Interviewer: A tryptophan sits in the binding site of this target, a SAV-6107-like HEPN domain-containing protein from Chloroflexota.

The target sequence is: MTSHHAAASLSLEARLTRYRSQALRLLDSAQTAMGRGRWSQSEELLWGSLVAAARGVALWYGEAADSDQALRDFLRRLGEQERDRYIRDAFDHLSALSDAAERVRERRSRVDYLFLAMDDLTEAVERLVARIPGGDSPIPSADPDDNVADFGR

The starting design, a 64-residue minibinder, is: MTELEKALAEVKRLRLIVIAKAEPTAPGTDDVEQGLAPLIRVYLALGVIQKELKRRIREERRRQ

Computed backbone of the complex, before any changes:
């Protein structure tokens, strides 16, 4: 039996909400750090954001996520399966950002690669977060039948 | 093209201008990270606006 004591574990929904919130908070902090010229701090926060997002998705899919390589392999399979290159290449986008940042510091590369790598990684995290079920159900304040029809609000 | 789509295209164009202003980085700048910080802040702010415009376009398309 997989009884996780209530004091030692969270419900599936609470854990998913926790990963989703963590990924979004770390992404916001990373962008703030980048805008303050704290690139190394930003890269660490982006790593944490990506890992949190990936762990949230892995939890929802019932996949193992106990190592960086397991998360990378999972995201590659998921991205190929769903035809989503941002998810497939998410950890490569992080590597690309780190490489671009180093090259810009050393004046060996154009700055545009840094900005584009930032965009690609941000998109990857946001797409992963979108696949983590929200902690809140859609508000059932309208006609229940209309909730299905108006779900795209 | 709707007004929201025109606005989105303009924001994307402005983000490219920010990239162009970031290059070339002048020789002798000892703190590249701090030197680029204001442009990065503008780029990120335009990113927030871009995301909001994309959200509104999706909303408008669902109503049509």
């Amino acid at each position: 039996m997989t009884s996780h004591h209530a004091a030692a574990s969270l419900s599936l929904e609470a854990r998913l909400t926790r990963y989703r919130s963590q990924a979004l908070r770390l992404l916001d902090s990373a962008q703030t750090a980048m805008g303050r010229g704290r690139w190394s701090q930003s890269e660490e926060l982006l790593w944490g954001s990506l890992v949190a997002a990936a762990r949230g998705v892995a939890l929802w899919y019932g996949e193992a996520a106990d190592s960086d390589q397991a998360l990378r392999d999972f995201l590659r399979r998921l991205g190929e399966q769903e035809r989503d290159r941002y998810i497939r290449d998410a950890f490569d986008h992080l590597s690309a950002l780190s490489d671009a940042a180093e090259r810009v510091r050393e004046r060996r590369s154009r700055v545009d690669y840094l900005f584009l790598a930032m965009d690609d990684l941000t998109e990857a995290v946001e797409r992963l977060v979108a696949r983590i079920p929200g902690g809140d159900s859609p508000i059932p304040s309208a006609d229940p039948d209309d909730n299905v029809a108006d779900f795209g609000r | 093209m709707t007004e929201l789509e025109k606005a989105l295209a303009e924001v994307k164009r402005l983000r490219l201008i920010v990239i162009a202003k970031a290059e070339p980085t002048a020789p002798g700048t000892d703190d590249v990270e701090q030197g680029l910080a204001p442009l990065i802040r503008v780029y990120l702010a335009l990113g927030v606006i871009q995301k909001e415009l994309k959200r509104r376009i999706r909303e408008e398309r669902r109503r049509q």

How do they meet?

Designer: All the structures and outcomes here are model predictions rather than experimental findings. That tryptophan, W39, touches E33, L36 and I40 in the binder's second helix. Nearby, the target's F115 meets both binder helices, and charged residues border this nonpolar patch. Each candidate is compared with the parent sequence, the best design so far.

Interviewer: What does the binder replacement K51Y do?

Designer: It is predicted to destabilize the complex severely. K51, in the second helix, lies against the target's E126 and forms a salt bridge with it. With tyrosine, no reliable bound arrangement emerges, so this candidate alone cannot tell us whether the lost charge or the bulky ring is responsible.

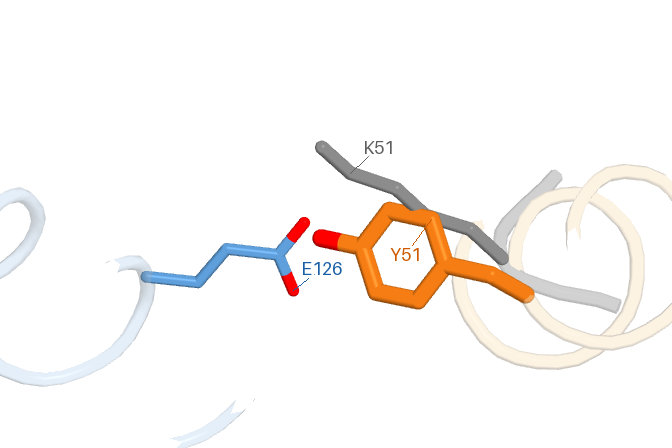
K51Y is overlaid on the earlier pose beside target E126, with the old side chain gray, the new one orange and target residues blue. Only one of the repeated predictions is pictured each time, with dashes for its possible hydrogen bonds; only those that persist from model to model count as bonds in the text.

Interviewer: How about I40L?

Designer: Predicted stability stays about level. Either side chain reaches from the second helix to the target's M34, W39 and F115, suggesting that this patch accepts both nonpolar shapes. Binder A37 and L44 gain contacts with target R36 and M34, respectively, to no clear benefit. Isoleucine stays.

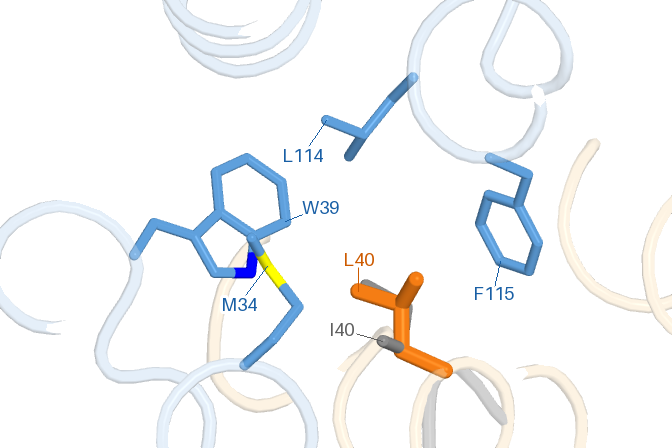
I40L is shown among target M34, W39, L114 and F115, with the old binder overlaid on the new pose.

Interviewer: And A22I?

Designer: A large destabilization is predicted. The small alanine in the first helix fits against the target's V111 and F115, whereas the isoleucine candidate cannot be placed with confidence. My inference is that a larger, branched side chain has too little room there.

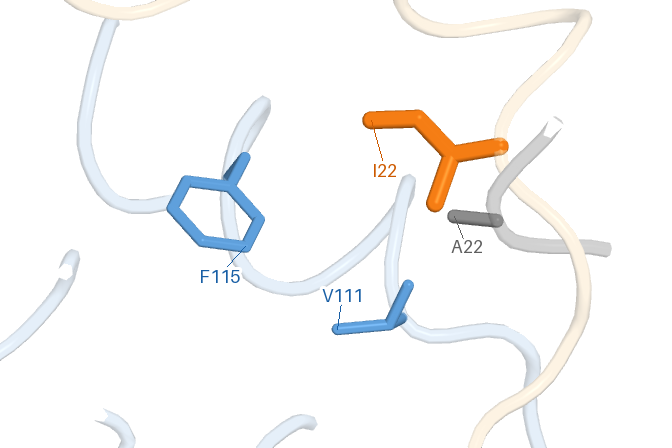
A22I is shown beside target V111 and F115.

Interviewer: What happens with P24V?

Designer: This replacement is predicted to stabilize the complex, and it enters the parent sequence. Neither residue keeps a steady contact with the target, but elsewhere binder V32 now rests against target W39. Position 24 is in the first helix, where proline restricts the backbone and lacks an amide hydrogen. Removing it may let the binder settle more favorably, an indirect effect.

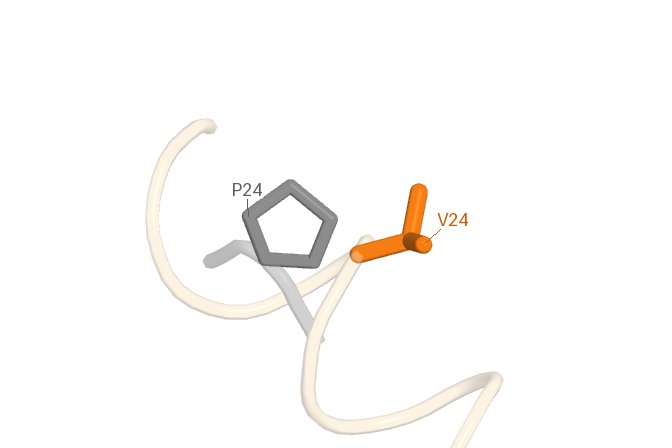
P24V is shown with the old binder overlaid on the new pose and no target residue near enough to draw.

Interviewer: On that parent sequence, what does L39Y do?

Designer: It leaves the modelled complex about as stable as before. This second-helix position only grazes the target's F115 with either side chain, so the ring seems to add little packing. Binder E23 loses its hydrogen bond to the backbone of target D112 without evident cost. Leucine remains.

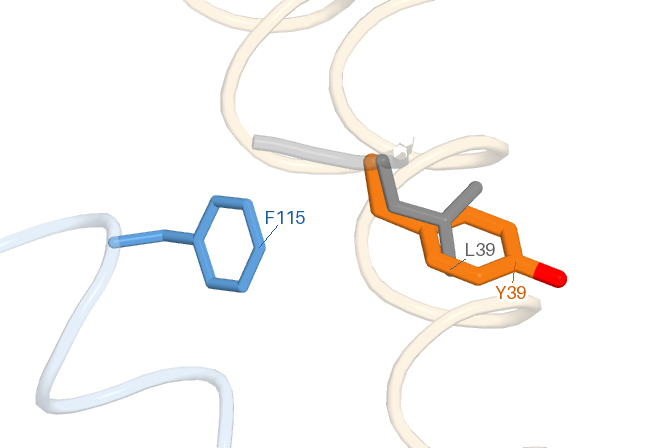
Binder L39Y is shown near target F115.

Interviewer: What about P27L?

Designer: The prediction is essentially unchanged. Proline, in the binder's loop, brushes the target's R107, while leucine has no lasting contact. The backbone of binder D30 gains a hydrogen bond to R107, and binder K54 a salt bridge to target D146, but these bring no overall advantage, and proline is kept.

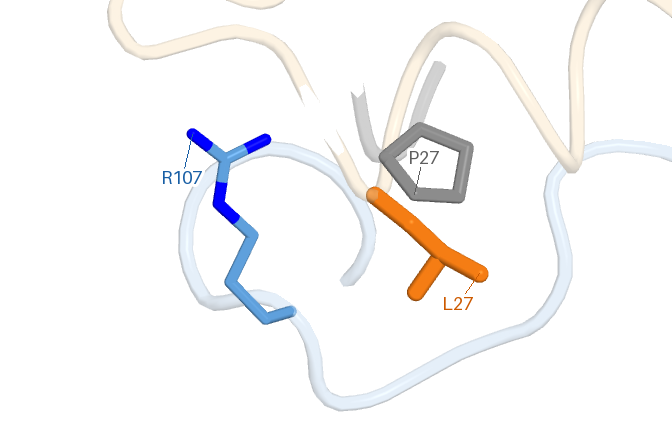
P27L is shown near target R107.

Interviewer: How does K51N fare?

Designer: It is predicted to be about neutral. The salt bridge and packing with target E126 give way to a hydrogen bond from asparagine. A positive charge therefore seems dispensable, which points toward size or shape as tyrosine's problem, although that candidate has an earlier parent sequence. Lysine stays.

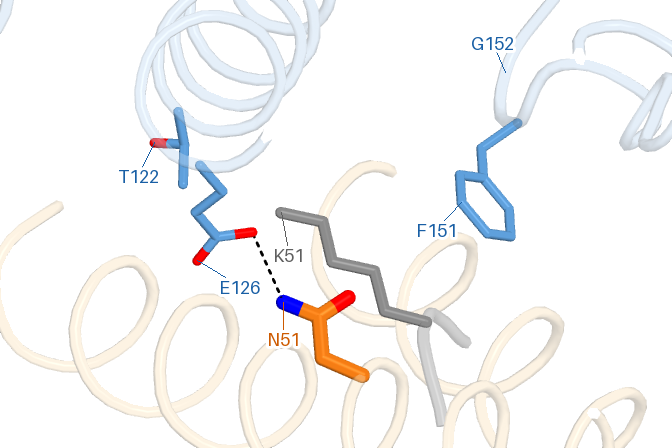
K51N is shown with target T122, E126, F151 and G152.

Interviewer: And A26D?

Designer: That is predicted to destabilize the complex, so it is dropped. At the end of the first helix, the backbone of A26 hydrogen-bonds to target R107; aspartate holds no steady contact. Binder T29 also loses its backbone bond to R107, E23 its packing against target R110, and V32 its contact with target W39, though binder E33 gains packing against target R105. Aspartate is generally a poor helix former and may disturb the turn into the loop, despite the arginines nearby.

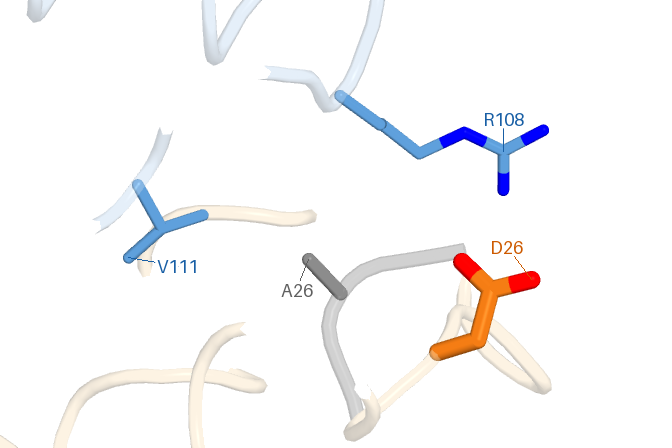
A26D is shown with target R108 and V111.

Interviewer: What does P27H give?

Designer: No appreciable change in predicted stability. Like leucine, histidine gives up proline's light touch on target R107. Binder E23 also loses both its hydrogen bond to the backbone of target D112 and its closeness to that residue's negative charge, which may offset each other. P27 stays, though its side chain appears to matter little.

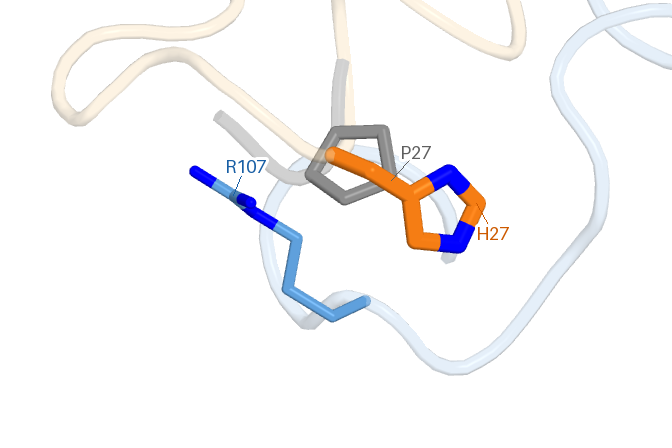
P27H is shown near target R107.

Interviewer: What about E23D?

Designer: The complex is predicted to be about equally stable, so the parent sequence stands. E23, in the first helix, lies against target R110 and V111 and hydrogen-bonds to the backbones of V111 and D112. The shorter aspartate keeps the V111 contacts and forms a salt bridge with R110. Both acids place a negative charge close to the negative D112.

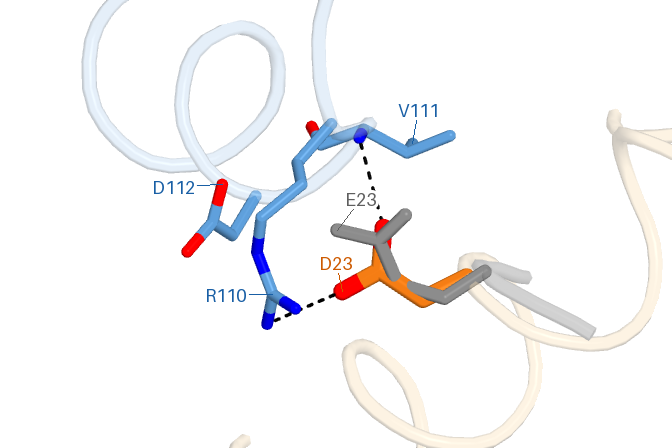
E23D is shown with target R110, V111 and D112.

Interviewer: And V32P?

Designer: Proline here is predicted to destabilize the complex greatly. Valine, early in the second helix, nestles against target W39 and V104. Proline meets target R36 instead, and the binder shifts. Binder E33 loses its packing against target G37 and its hydrogen bond to the W39 backbone, while binder T29 loses its backbone bond to target R107. A new contact between binder P27 and target V104 does not compensate. Lost packing and proline's backbone constraints probably both contribute.

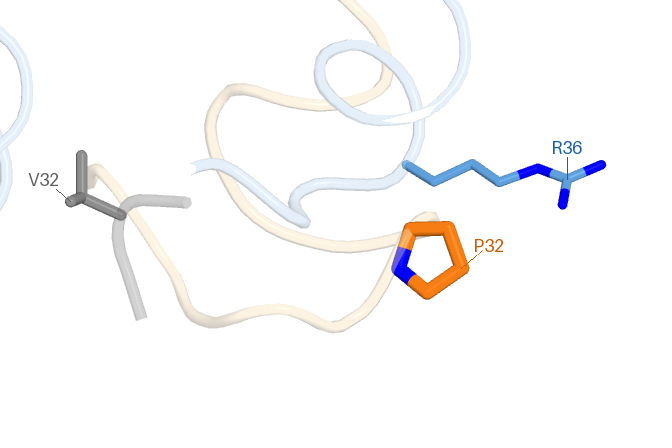
V32P is shown beside target R36, with the old binder overlaid on the new pose.

Interviewer: What does R41E do?

Designer: Reversing the charge makes little predicted difference. Arginine, in the second helix, rests on target G35 and hydrogen-bonds to its backbone; glutamate hardly reaches it. Binder Y43 meanwhile gains contact with target M118. The arginine is retained, but its hydrogen bond seems nonessential.

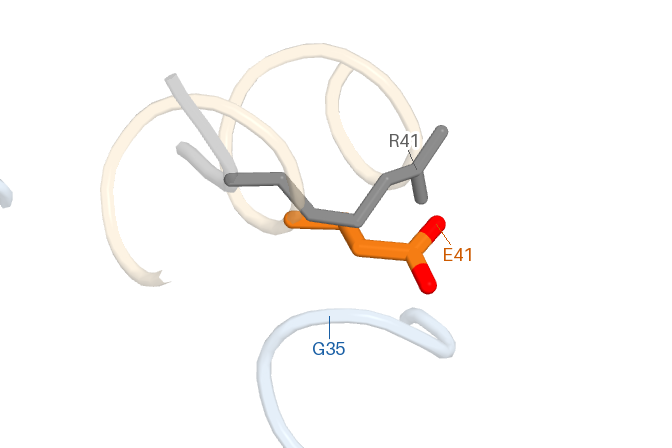
R41E is shown beside target G35.

Interviewer: How about K51S?

Designer: It is predicted neither to stabilize nor to destabilize the complex appreciably, and is not carried forward. Serine only skims target E126, without lysine's salt bridge. Together with asparagine, it suggests that smaller polar residues suffice here.

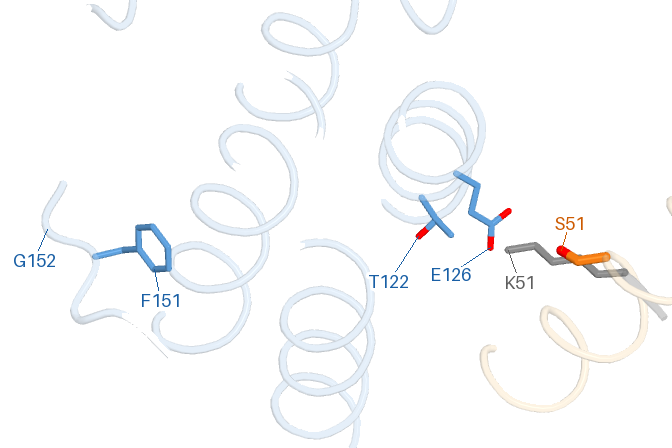
K51S is shown with target T122, E126, F151 and G152.

Interviewer: And V48W?

Designer: Computed stability holds about steady. Neither valine nor tryptophan engages the target consistently from this second-helix position, so the extra nonpolar surface apparently finds no partner. Valine stays.

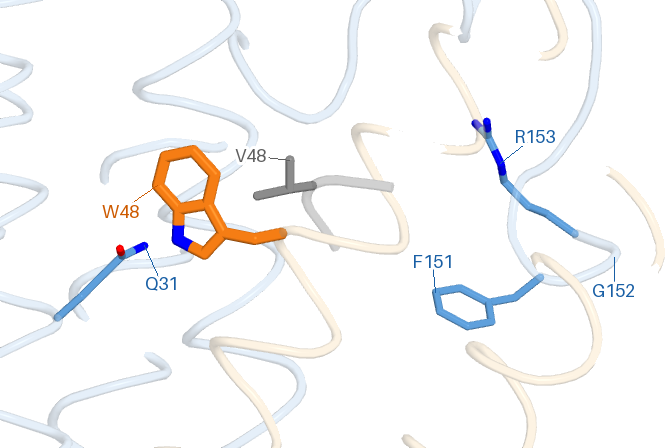
V48W is shown with target Q31, F151, G152 and R153.

Interviewer: What comes of E52R?

Designer: This candidate roughly matches the parent sequence in predicted stability and does not displace it. Position 52, also in the second helix, has no persistent target contact with either charge. Its neighbor K51 gains a salt bridge to target E123, another hint that ion pairs at this edge add little.

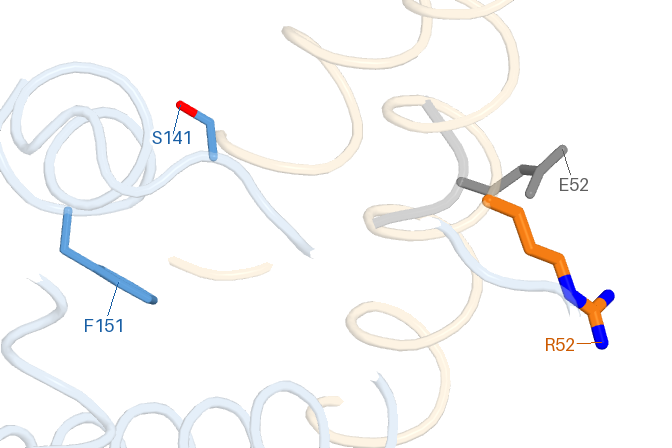
E52R is shown with target S141 and F151.

Interviewer: What about I19G?

Designer: The prediction is a destabilized complex. I19, in the first helix, presses against target D112 and F115. Glycine makes only glancing contact with F115, and the binder moves. Losing the side chain that covers the aromatic ring is a likely cause, and glycine's flexibility may also loosen the helix.

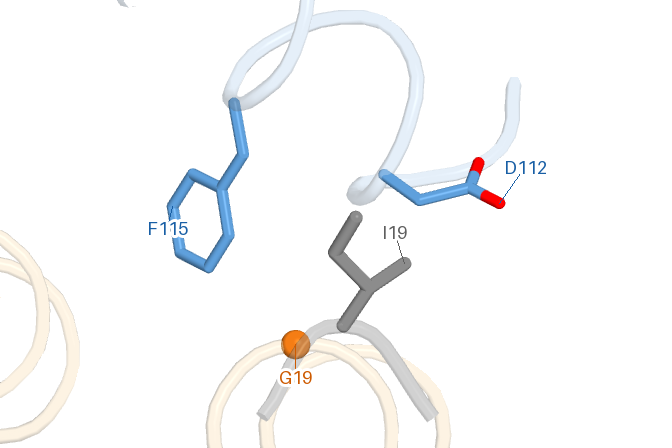
I19G is shown beside target D112 and F115.

Interviewer: How does E23Q fare?

Designer: Glutamine is predicted to stabilize the complex, and it joins P24V in the parent sequence. It lies against target D112, giving up glutamate's packing against R110 and V111 and its hydrogen bonds to the target backbone. Elsewhere, target R108 gains a hydrogen bond with the backbone of binder D30 and contact with binder V32. Binder K51 adds a salt bridge to target E123, while T29 loses its bond to target R107. Since aspartate keeps the charge and changes little, relief of repulsion from D112 is a plausible explanation, though the rearranged loop contacts may contribute.

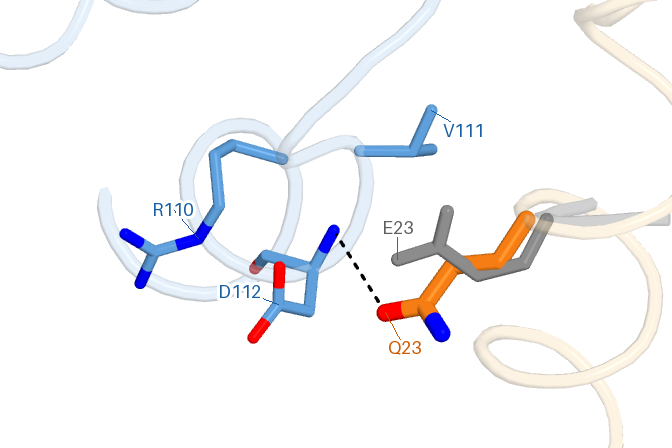
E23Q is shown with target R110, V111 and D112.

Interviewer: And I19V?

Designer: Predicted stability scarcely moves, so isoleucine stays. Valine preserves the packing against target D112 and F115. Binder L36 gains contact with target V111, and K51 loses its bridge to target E123. Set beside glycine, this suggests that a smaller branched side chain is enough, provided it still reaches those residues.

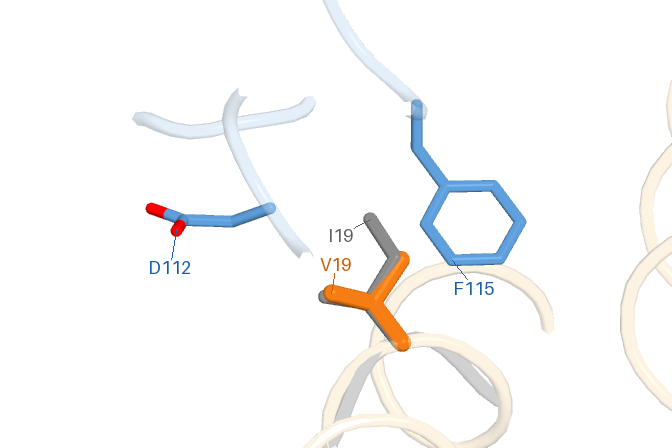
I19V is shown beside target D112 and F115, with the old binder overlaid on the new pose.

Interviewer: Which design is best overall?

Designer: The one carrying P24V and E23Q. Its complex is predicted to be far more stable than the starting one, and its interface is modelled with confidence.

Its sequence is: MTELEKALAEVKRLRLIVIAKAQVTAPGTDDVEQGLAPLIRVYLALGVIQKELKRRIREERRRQ

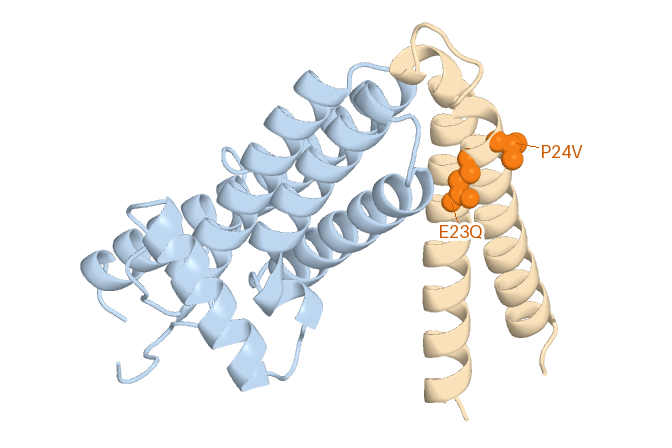
The whole final complex is shown with the target pale blue, the binder pale orange and the side chains from P24V and E23Q as orange spheres.

Interviewer: So what does this target want from a binder?

Designer: The predictions favor closely fitted nonpolar side chains around its W39 and F115. Binder V32, L36 and I40 cover the tryptophan, while I19, A22, I40 and Y43 meet the phenylalanine. Position 19 accepts isoleucine or valine, position 40 isoleucine or leucine, and position 22 appears to need something small.

Around that core, binder E33 pairs with target R105 and the W39 backbone, R15 and Y43 engage target D119, and L44 rests against target Q31 and M118, though no candidate tests those binder positions. The predictions prefer neutral glutamine to an acid at 23, beside target D112, and valine to proline at 24. The charges at 41, 51 and 52 seem negotiable. They disfavor glycine at 19, isoleucine at 22, aspartate at 26, proline at 32 and tyrosine at 51.